A protein surface that mixes greasy side chains with charged ones poses an awkward problem. A binder has to cover the nonpolar parts closely, yet any charge it shields from water needs a new partner. This site on a bacterial HRDC domain-containing protein is such a surface, with methionine, proline and aromatic rings lying among arginines and an aspartate.

The target sequence: MLSGTGSSGHAPKASSRASAPEAVLDAAALALFERLRAHRMQVASREGVPPYVVASDRSLRDLALLRPRNRDQLLLAHGIGPAKADKYGAGLLEVIAAAG

The starting design, a 70-residue minibinder: MSIKEELRELKRLIRWYKIDLIIDIIEYIIEKNDPNGDKEWILILKQLIKLDKIMIEKNKRKYAEAKAAQ

A model of the two together, with the target as the first chain:
């Protein structure tokens, strides 16, 4: 005789990670992301290239979340390969370090 | 910075934010229609689209004020 296993009631919605009513970026990460976007704009303007050539918004989102401290950690971000890390990485690391 | 240089810089900023807006909208559409789309990225893209629009308007207002003062 096997007893039924349907004893789970509806749980309250407290502290569930399955629902995300707000963006993943908290206020500090969003502020860093905005600073990275501002920095990207300055570099793009100085070099005469579109901002996405310097770094995509997806790359900057990853940087705001990862907060890399060195070149090897920079390479973990989407769209940042060795060439981009060598050319733009120092400036990006400075912005990240200043934030925190 | 002279008024003429400020007007040029403001026009450039408006252009670059418009390009960012277009890219963010395209990425939003692609990600939203992808069955494997990243729901967190979709929410962030919605915030970025809003921010881009705000920055465009902010710099357009600054441009109009600077032009009227010249």
């Amino acid at each position: 005789m096997l007893s039924g296993t349907g004893s789970s009631g509806h749980a309250p919605k407290a502290s569930s990670r399955a629902s995300a009513p707000e963006a993943v970026l908290d206020a500090a990460a969003l502020a860093l992301f905005e600073r990275l976007r501002a920095h990207r704009m300055q570099v793009a303007s100085r070099e005469g290239v579109p901002p996405y050539v310097v770094a995509s918004d997806r790359s900057l989102r990853d940087l705001a979340l990862l907060r890399p401290r060195n070149r090897d950690q920079l390479l973990l971000a989407h769209g940042i390969g060795p060439a981009k890390a060598d050319k733009y990485g120092a400036g990006l690391l400075e912005v990240i370090a200043a934030a925190g | 910075m002279s008024i003429k240089e400020e007007l040029r810089e403001l026009k450039r900023l408006i252009r670059w934010y418009k390009i960012d807006l277009i890219i963010d909208i395209i990425e939003y559409i692609i990600e939203k229609n992808d069955p494997n789309g990243d729901k967190e990225w979709i929410l962030i893209l919605k915030q970025l689209i809003k921010l881009d629009k705000i920055m465009i308007e902010k710099n357009k207002r600054k441009y109009a004020e600077a032009k009227a003062a010249q």

In each round, a script made one or two changes to the best design so far. All the structures and binding effects described here were computed, and none was measured.

## Round 1: Phenylalanine at position 16

The starting design had no reliable placement on the target, so Trp16, in its first helix, had no contacts to speak of. The change p.Trp16Phe was predicted to strengthen binding greatly, and it was kept.

Phe16 settled against the target's Met41, Ala44, Ser45, Gly48, Val49, Pro50 and Pro51, a mostly nonpolar patch where a helix runs into a loop. A single ring probably fitted there better than tryptophan's fused pair.

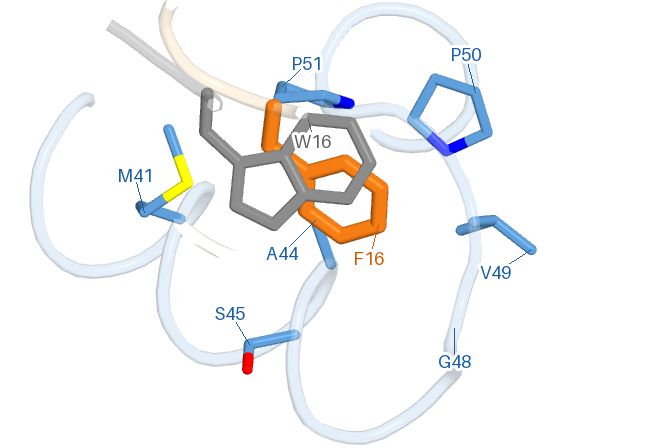
The binder's p.Trp16Phe, with the old side chain in gray, the new one in orange, and target residues including Met41, Ala44 and Pro51 in blue. In every panel, a dashed line is a polar contact in that particular model; the text follows the consensus of the predictions, so the two can differ.

## Round 2: Lysine at 16, glutamate at 20

Next, p.Phe16Lys replaced that ring, while p.Asp20Glu lengthened an aspartate that touched the target's Pro51 and formed salt bridges with its Arg37 and Arg40. What the pair did, basically, was reduce predicted binding sharply, and it was dropped.

No dependable binding geometry emerged. A charge on the nonpolar patch was a plausible culprit, though the longer acid could also have misaligned the salt bridges.

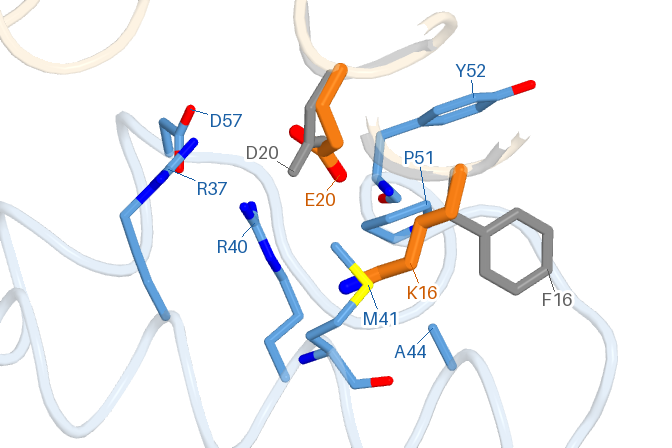
The p.Phe16Lys and p.Asp20Glu variant laid onto the earlier design's pose, near target Arg37, Arg40, Met41 and Pro51.

## Round 3: Glutamate at 13, isoleucine at 31

In the binder's first helix, Leu13 rested on target Met41, and Glu31 paired with target Arg58. Carrying p.Leu13Glu and p.Glu31Ile, the binder was expected to attach far less firmly, so neither change stayed.

The variant could not be placed with confidence. One change put a charge at a greasy contact and the other took a charge out of a salt bridge, and either might have done the damage.

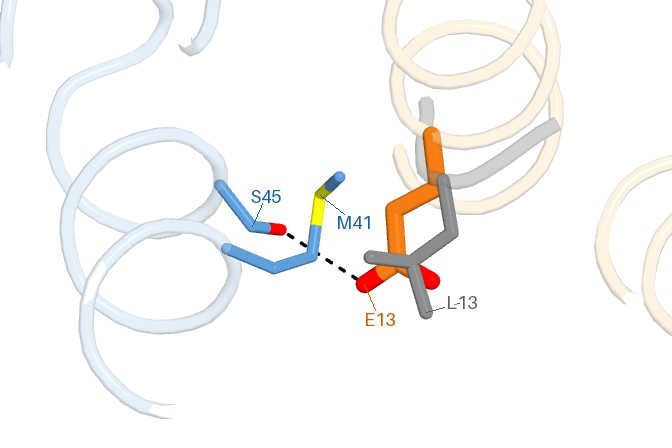
The binder's p.Leu13Glu beside target Met41 and Ser45.

## Round 4: Aspartate at 9, lysine at 17

Here p.Glu9Asp shortened a side chain that grazed target Ser45, and p.Tyr17Lys replaced a ring lying against target Met41. This binder was predicted to bind much less avidly than the best design so far and was discarded.

It had no clear position on the target. Losing the tyrosine looked the likelier cause, given how marginal Glu9's contact had been, but the round could not separate the two.

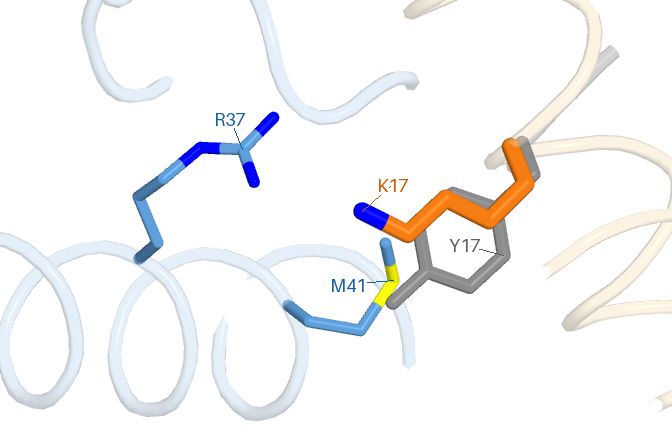
The binder's p.Tyr17Lys with target Arg37 and Met41.

## Round 5: Methionine at 24

The binder's Asp24, also in the first helix, had mixed company: a salt bridge with target Arg37, and a like charge nearby in target Asp57. In the p.Asp24Met variant, the modelled hold on the target was far weaker, so aspartate stayed.

There was no trustworthy complex to inspect. The salt bridge was apparently worth more than any relief from repulsion.

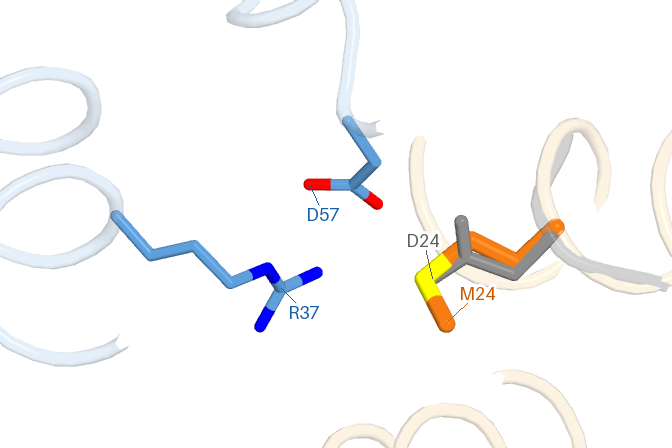
The p.Asp24Met variant superimposed on the earlier design's pose, with target Arg37 and Asp57.

## Round 6: Lysine at 9, tyrosine at 13

This round combined p.Glu9Lys, at the edge of target Ser45, with p.Leu13Tyr, where leucine met target Met41. What the variant did to computed binding was improve it, and both changes were carried forward.

Tyr13 reached both Met41 and Ser45, whereas Lys9 still only brushed Ser45. The binder's Arg12 stopped packing against Ser45, and its Phe16 drew away from target Gly48. The broader ring may have covered the target helix better, although the charge reversal could have contributed too.

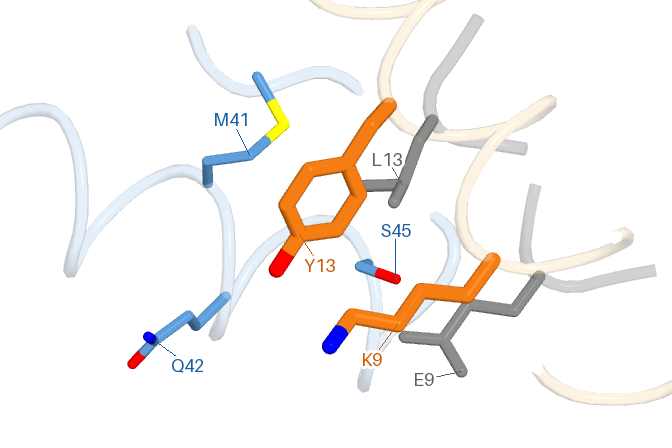
The binder's p.Leu13Tyr and p.Glu9Lys alongside target Met41, Gln42 and Ser45.

## Round 7: Alanine at 20, tryptophan at 38

The change p.Asp20Ala removed the acid bridging target Arg37 and Arg40, and p.Asp38Trp enlarged a loop residue that skimmed target Arg58. Together they severely weakened predicted binding and were rejected.

The binder no longer had a well-defined placement. Taking two acids away from an arginine-rich surface was probably costly, and the tryptophan's bulk may have added to the trouble.

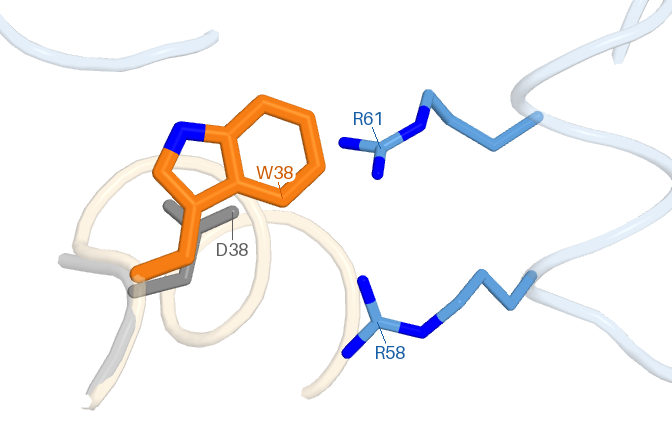
The binder's p.Asp38Trp, with the variant laid onto the earlier design's pose, near target Arg58 and Arg61.

## Round 8: Glutamine at 41

In the binder's second helix, Trp41 lay across the target's Asp57, Arg58 and Arg61. The basic effect of p.Trp41Gln was to cut modelled binding steeply, and tryptophan was retained.

Gln41 made only glancing contact with the arginines. Arginine has a flat tip and a hydrocarbon stem, both good surfaces for a broad ring, and the smaller, polar glutamine presumably could not cover them.

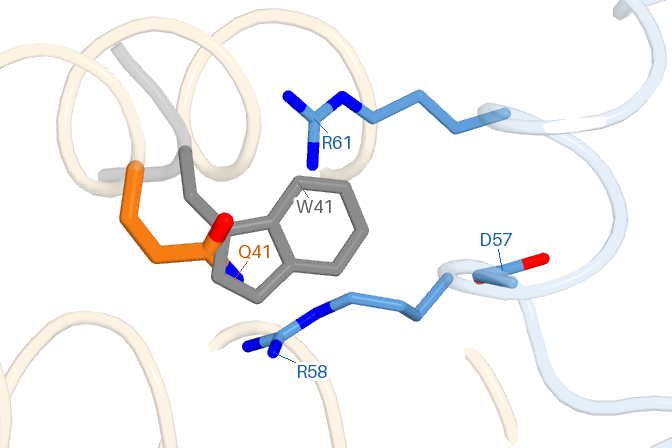
The binder's p.Trp41Gln facing target Asp57, Arg58 and Arg61.

## Round 9: Methionine at 48

Farther along that helix, Leu48 nestled against target Phe33, Arg37 and Asp57. With p.Leu48Met, the binder was predicted to attach less firmly, so leucine remained.

Met48 kept Phe33 and Arg37 but traded Asp57 for Glu34. The binder's Trp41 and Ile44 picked up target Phe33, while Trp41 lost target Arg58 and the binder's Glu27 came near the like-charged Asp57. Those shifts, along with methionine's flexibility, may have outweighed the new packing.

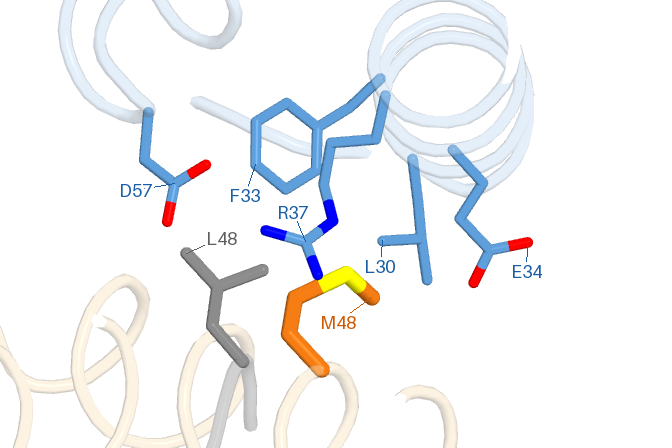
The binder's p.Leu48Met among target Phe33, Glu34, Arg37 and Asp57.

## Round 10: Tryptophan at 16, lysine at 29

Here p.Phe16Trp altered the ring on the target's Met41-to-Pro51 patch, and p.Ile29Lys altered a first-helix residue with no lasting target contact. The variant was expected to bind far less avidly than the best design so far, and it went no further.

Trp16 touched most of the same patch but missed Pro50, and Lys29 found no steady partner. A poorer tryptophan fit would agree with round 1, though the lysine might also have disturbed the binder itself.

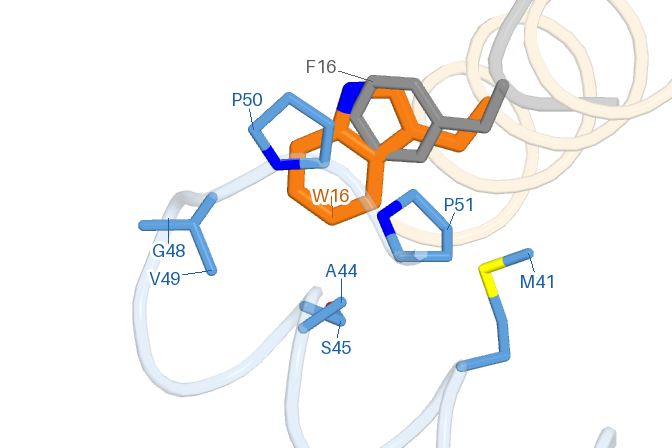
The binder's p.Phe16Trp against target Met41, Val49, Pro50 and Pro51.

## Round 11: Lysine at 40

Glu40, in the binder's second helix, only just reached target Val24. In the p.Glu40Lys variant, the computed hold on the target was essentially unchanged, and the change was not adopted.

Lys40 made no persistent contact. The position seemed peripheral enough to tolerate either charge.

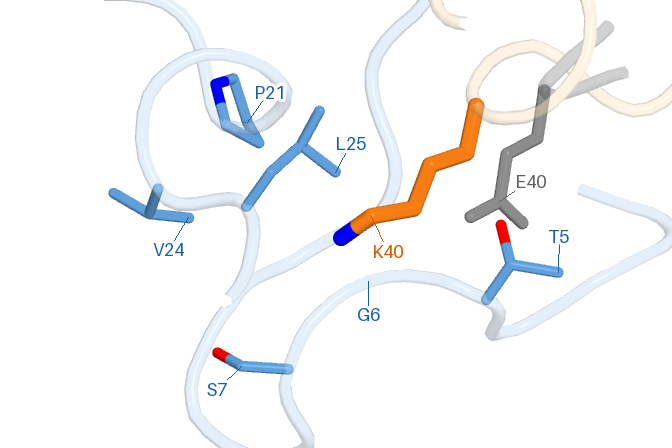
The binder's p.Glu40Lys with target Pro21, Val24 and Leu25.

## Round 12: Methionine at 16, phenylalanine at 39

The change p.Phe16Met swapped the ring on the nonpolar patch for a flexible chain, and p.Lys39Phe replaced a second-helix residue that had no regular contact with the target. What this variant did to predicted binding was reduce it heavily, and both changes were left behind.

Met16 touched target Met41, Ala44, Gly48 and Pro51 but lost Ser45, Val49 and Pro50. Phe39 merely grazed target Ser16 and Ser19. Greasiness alone was probably not enough at position 16, although the second change clouded that reading.

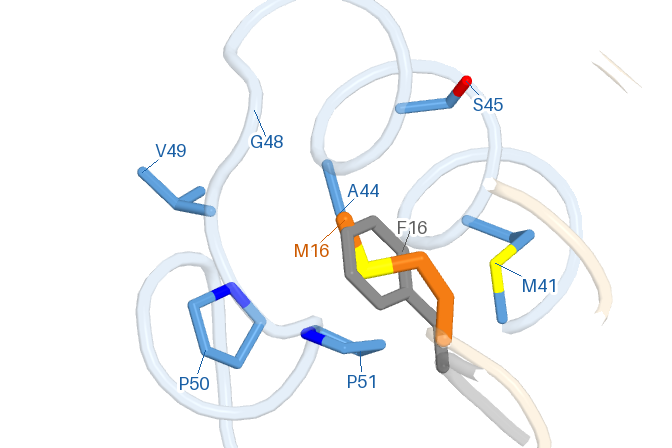
The binder's p.Phe16Met near target Met41, Ala44, Gly48 and Pro51.

## Round 13: Valine at 13

The binder's Tyr13 spanned target Met41 and Ser45. On its own, p.Tyr13Val greatly weakened modelled binding, so tyrosine stayed.

Val13 reached only Met41. This suggested that the ring's reach mattered, though valine's poor tendency to form helices could have played a part.

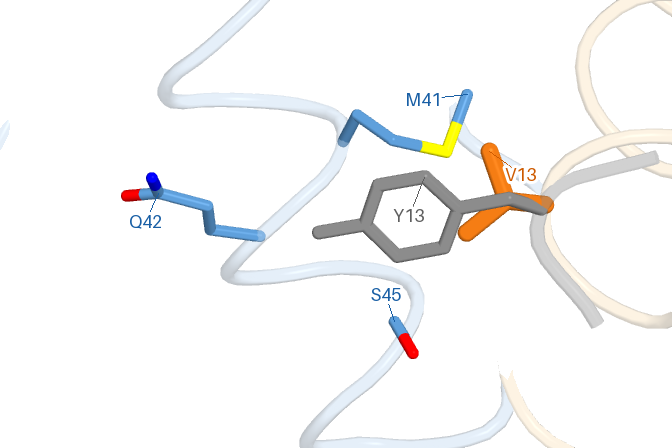
The binder's p.Tyr13Val beside target Met41, Gln42 and Ser45.

## Round 14: Lysine at 13, serine at 47

The same tyrosine was replaced in p.Tyr13Lys, this time alongside p.Gln47Ser, at a second-helix position with no stable target contact. In essence, the pair lowered predicted binding by a wide margin, and it was set aside.

Lys13 touched only target Met41, and Ser47 stayed uninvolved. The binder's Arg12 exchanged its hydrogen bond to target Ser45 for simple packing, and its Phe16 regained target Gly48. Its Leu48 left target Asp57, which its Glu27 approached. Lysine has length but no flat face, which may be why it did not stand in for tyrosine here.

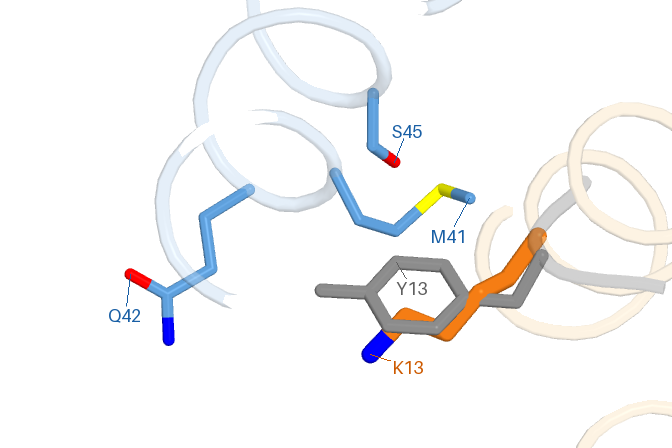
The binder's p.Tyr13Lys with target Met41, Gln42 and Ser45.

## Round 15: Leucine at 17

One helical turn along, the binder's Tyr17 also leaned on target Met41. Carrying p.Tyr17Leu, the binder was expected to attach much less firmly, and tyrosine was kept.

No convincing bound arrangement remained. As with lysine in round 4, the replacement lacked a ring, so the favorable pairing of aromatic rings with methionine's sulfur may have been what was missing.

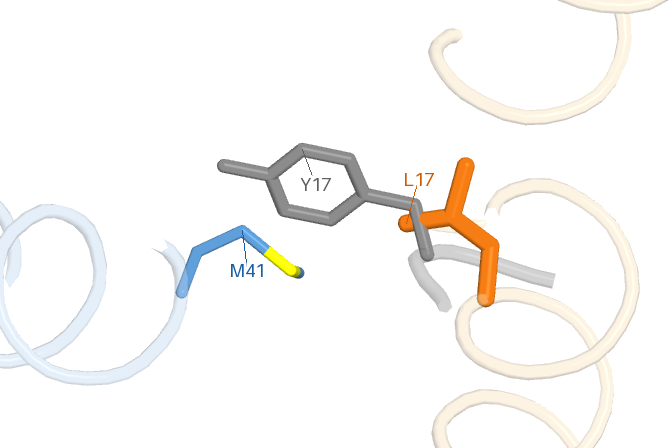
The binder's p.Tyr17Leu next to target Met41.

## Round 16: Tryptophan at 16, lysine at 24

This round paired p.Phe16Trp, on the nonpolar patch, with p.Asp24Lys, at the acid between target Arg37 and Asp57. The resulting binder was predicted to bind far less avidly than the best design so far and was not kept.

Lys24 formed a salt bridge with Asp57 in place of the one with Arg37, while Trp16 retained only target Met41, Pro50 and Pro51. The binder's Asp20 lost target Arg40 and Pro51 and moved near Asp57. Its Ile19 lost target Tyr52, though its Leu43 gained target Val24. The new salt bridge apparently could not pay for the wider disruption, whichever change caused it.

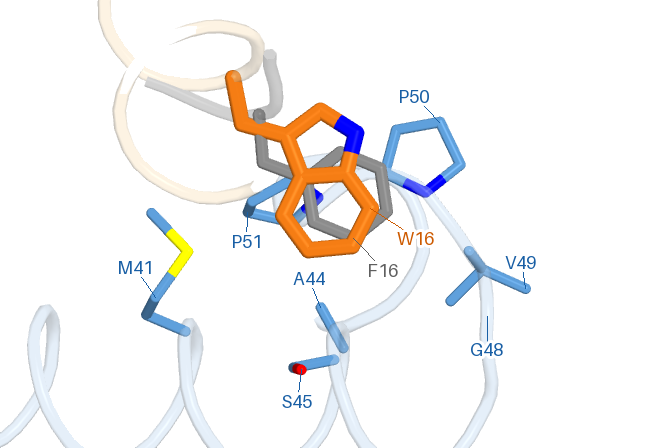
The binder's p.Phe16Trp near target Met41, Ala44, Pro50 and Pro51.

## Round 17: Leucine at 44

Ile44, in the binder's second helix, sat against target Leu25 and Arg61. What p.Ile44Leu did to computed binding, relative to the best design so far, was improve it, and the change was adopted.

Leu44 kept those neighbors and added target Phe33, although the binder's Asp20 lost its salt bridge with target Arg37. Leucine branches farther from the backbone than isoleucine, which probably suited both this hydrophobic surface and the binder's helix.

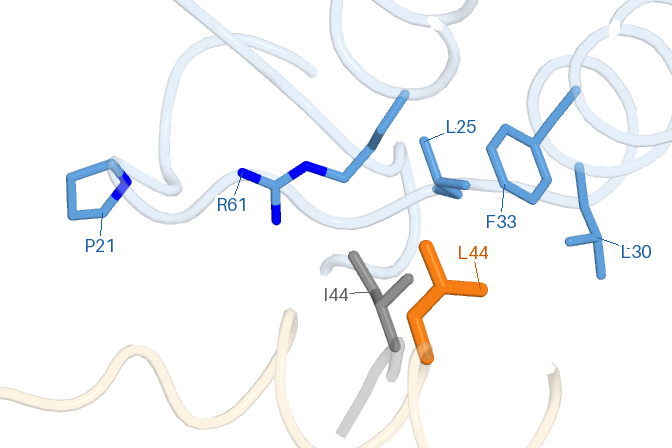
The binder's p.Ile44Leu among target Leu25, Phe33 and Arg61.

The best design overall carried p.Glu9Lys, p.Leu13Tyr, p.Trp16Phe and p.Ile44Leu. It was predicted to bind far better than the starting design, with a confidently modelled interface.

Its sequence: MSIKEELRKLKRYIRFYKIDLIIDIIEYIIEKNDPNGDKEWILLLKQLIKLDKIMIEKNKRKYAEAKAAQ

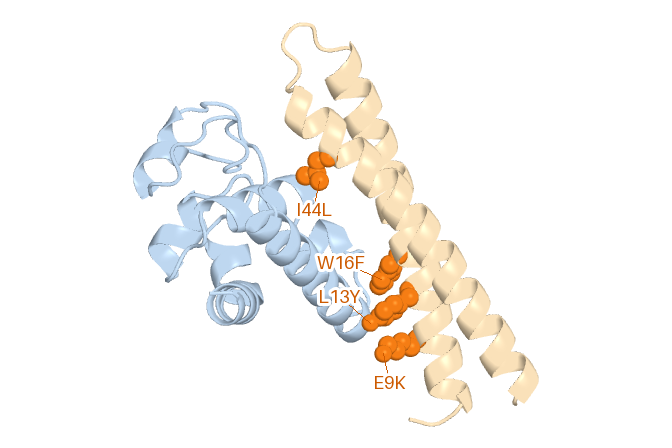
The whole final complex, with the target in pale blue, the binder in pale orange, and side chains that differ from the start as orange spheres.

For this target, the predictions favored an aromatic cluster on the binder's first helix: phenylalanine at 16 on the patch from target Met41 to Pro51, with tyrosines at 13 and 17 also meeting Met41. Around it, the binder's Arg12 hydrogen-bonded to target Ser45, and its Ile19 and Ile23 covered target Tyr52, though none of these three was varied. On the second helix, the predictions favored tryptophan at 41 across target Arg58 and Arg61, and leucines at 44 and 48 against target Phe33.

They also favored acids facing the arginines. In the final model, the binder's Asp20 paired with target Arg40, Asp24 and Asp52 with Arg37, Glu31 with Arg58, and Asp38 with Arg61, although only Asp24 was tested alone. The changes to avoid, on these predictions, were removing those acids, enlarging the ring at 16, and trading the interface's rings or Leu48 for smaller or more flexible side chains.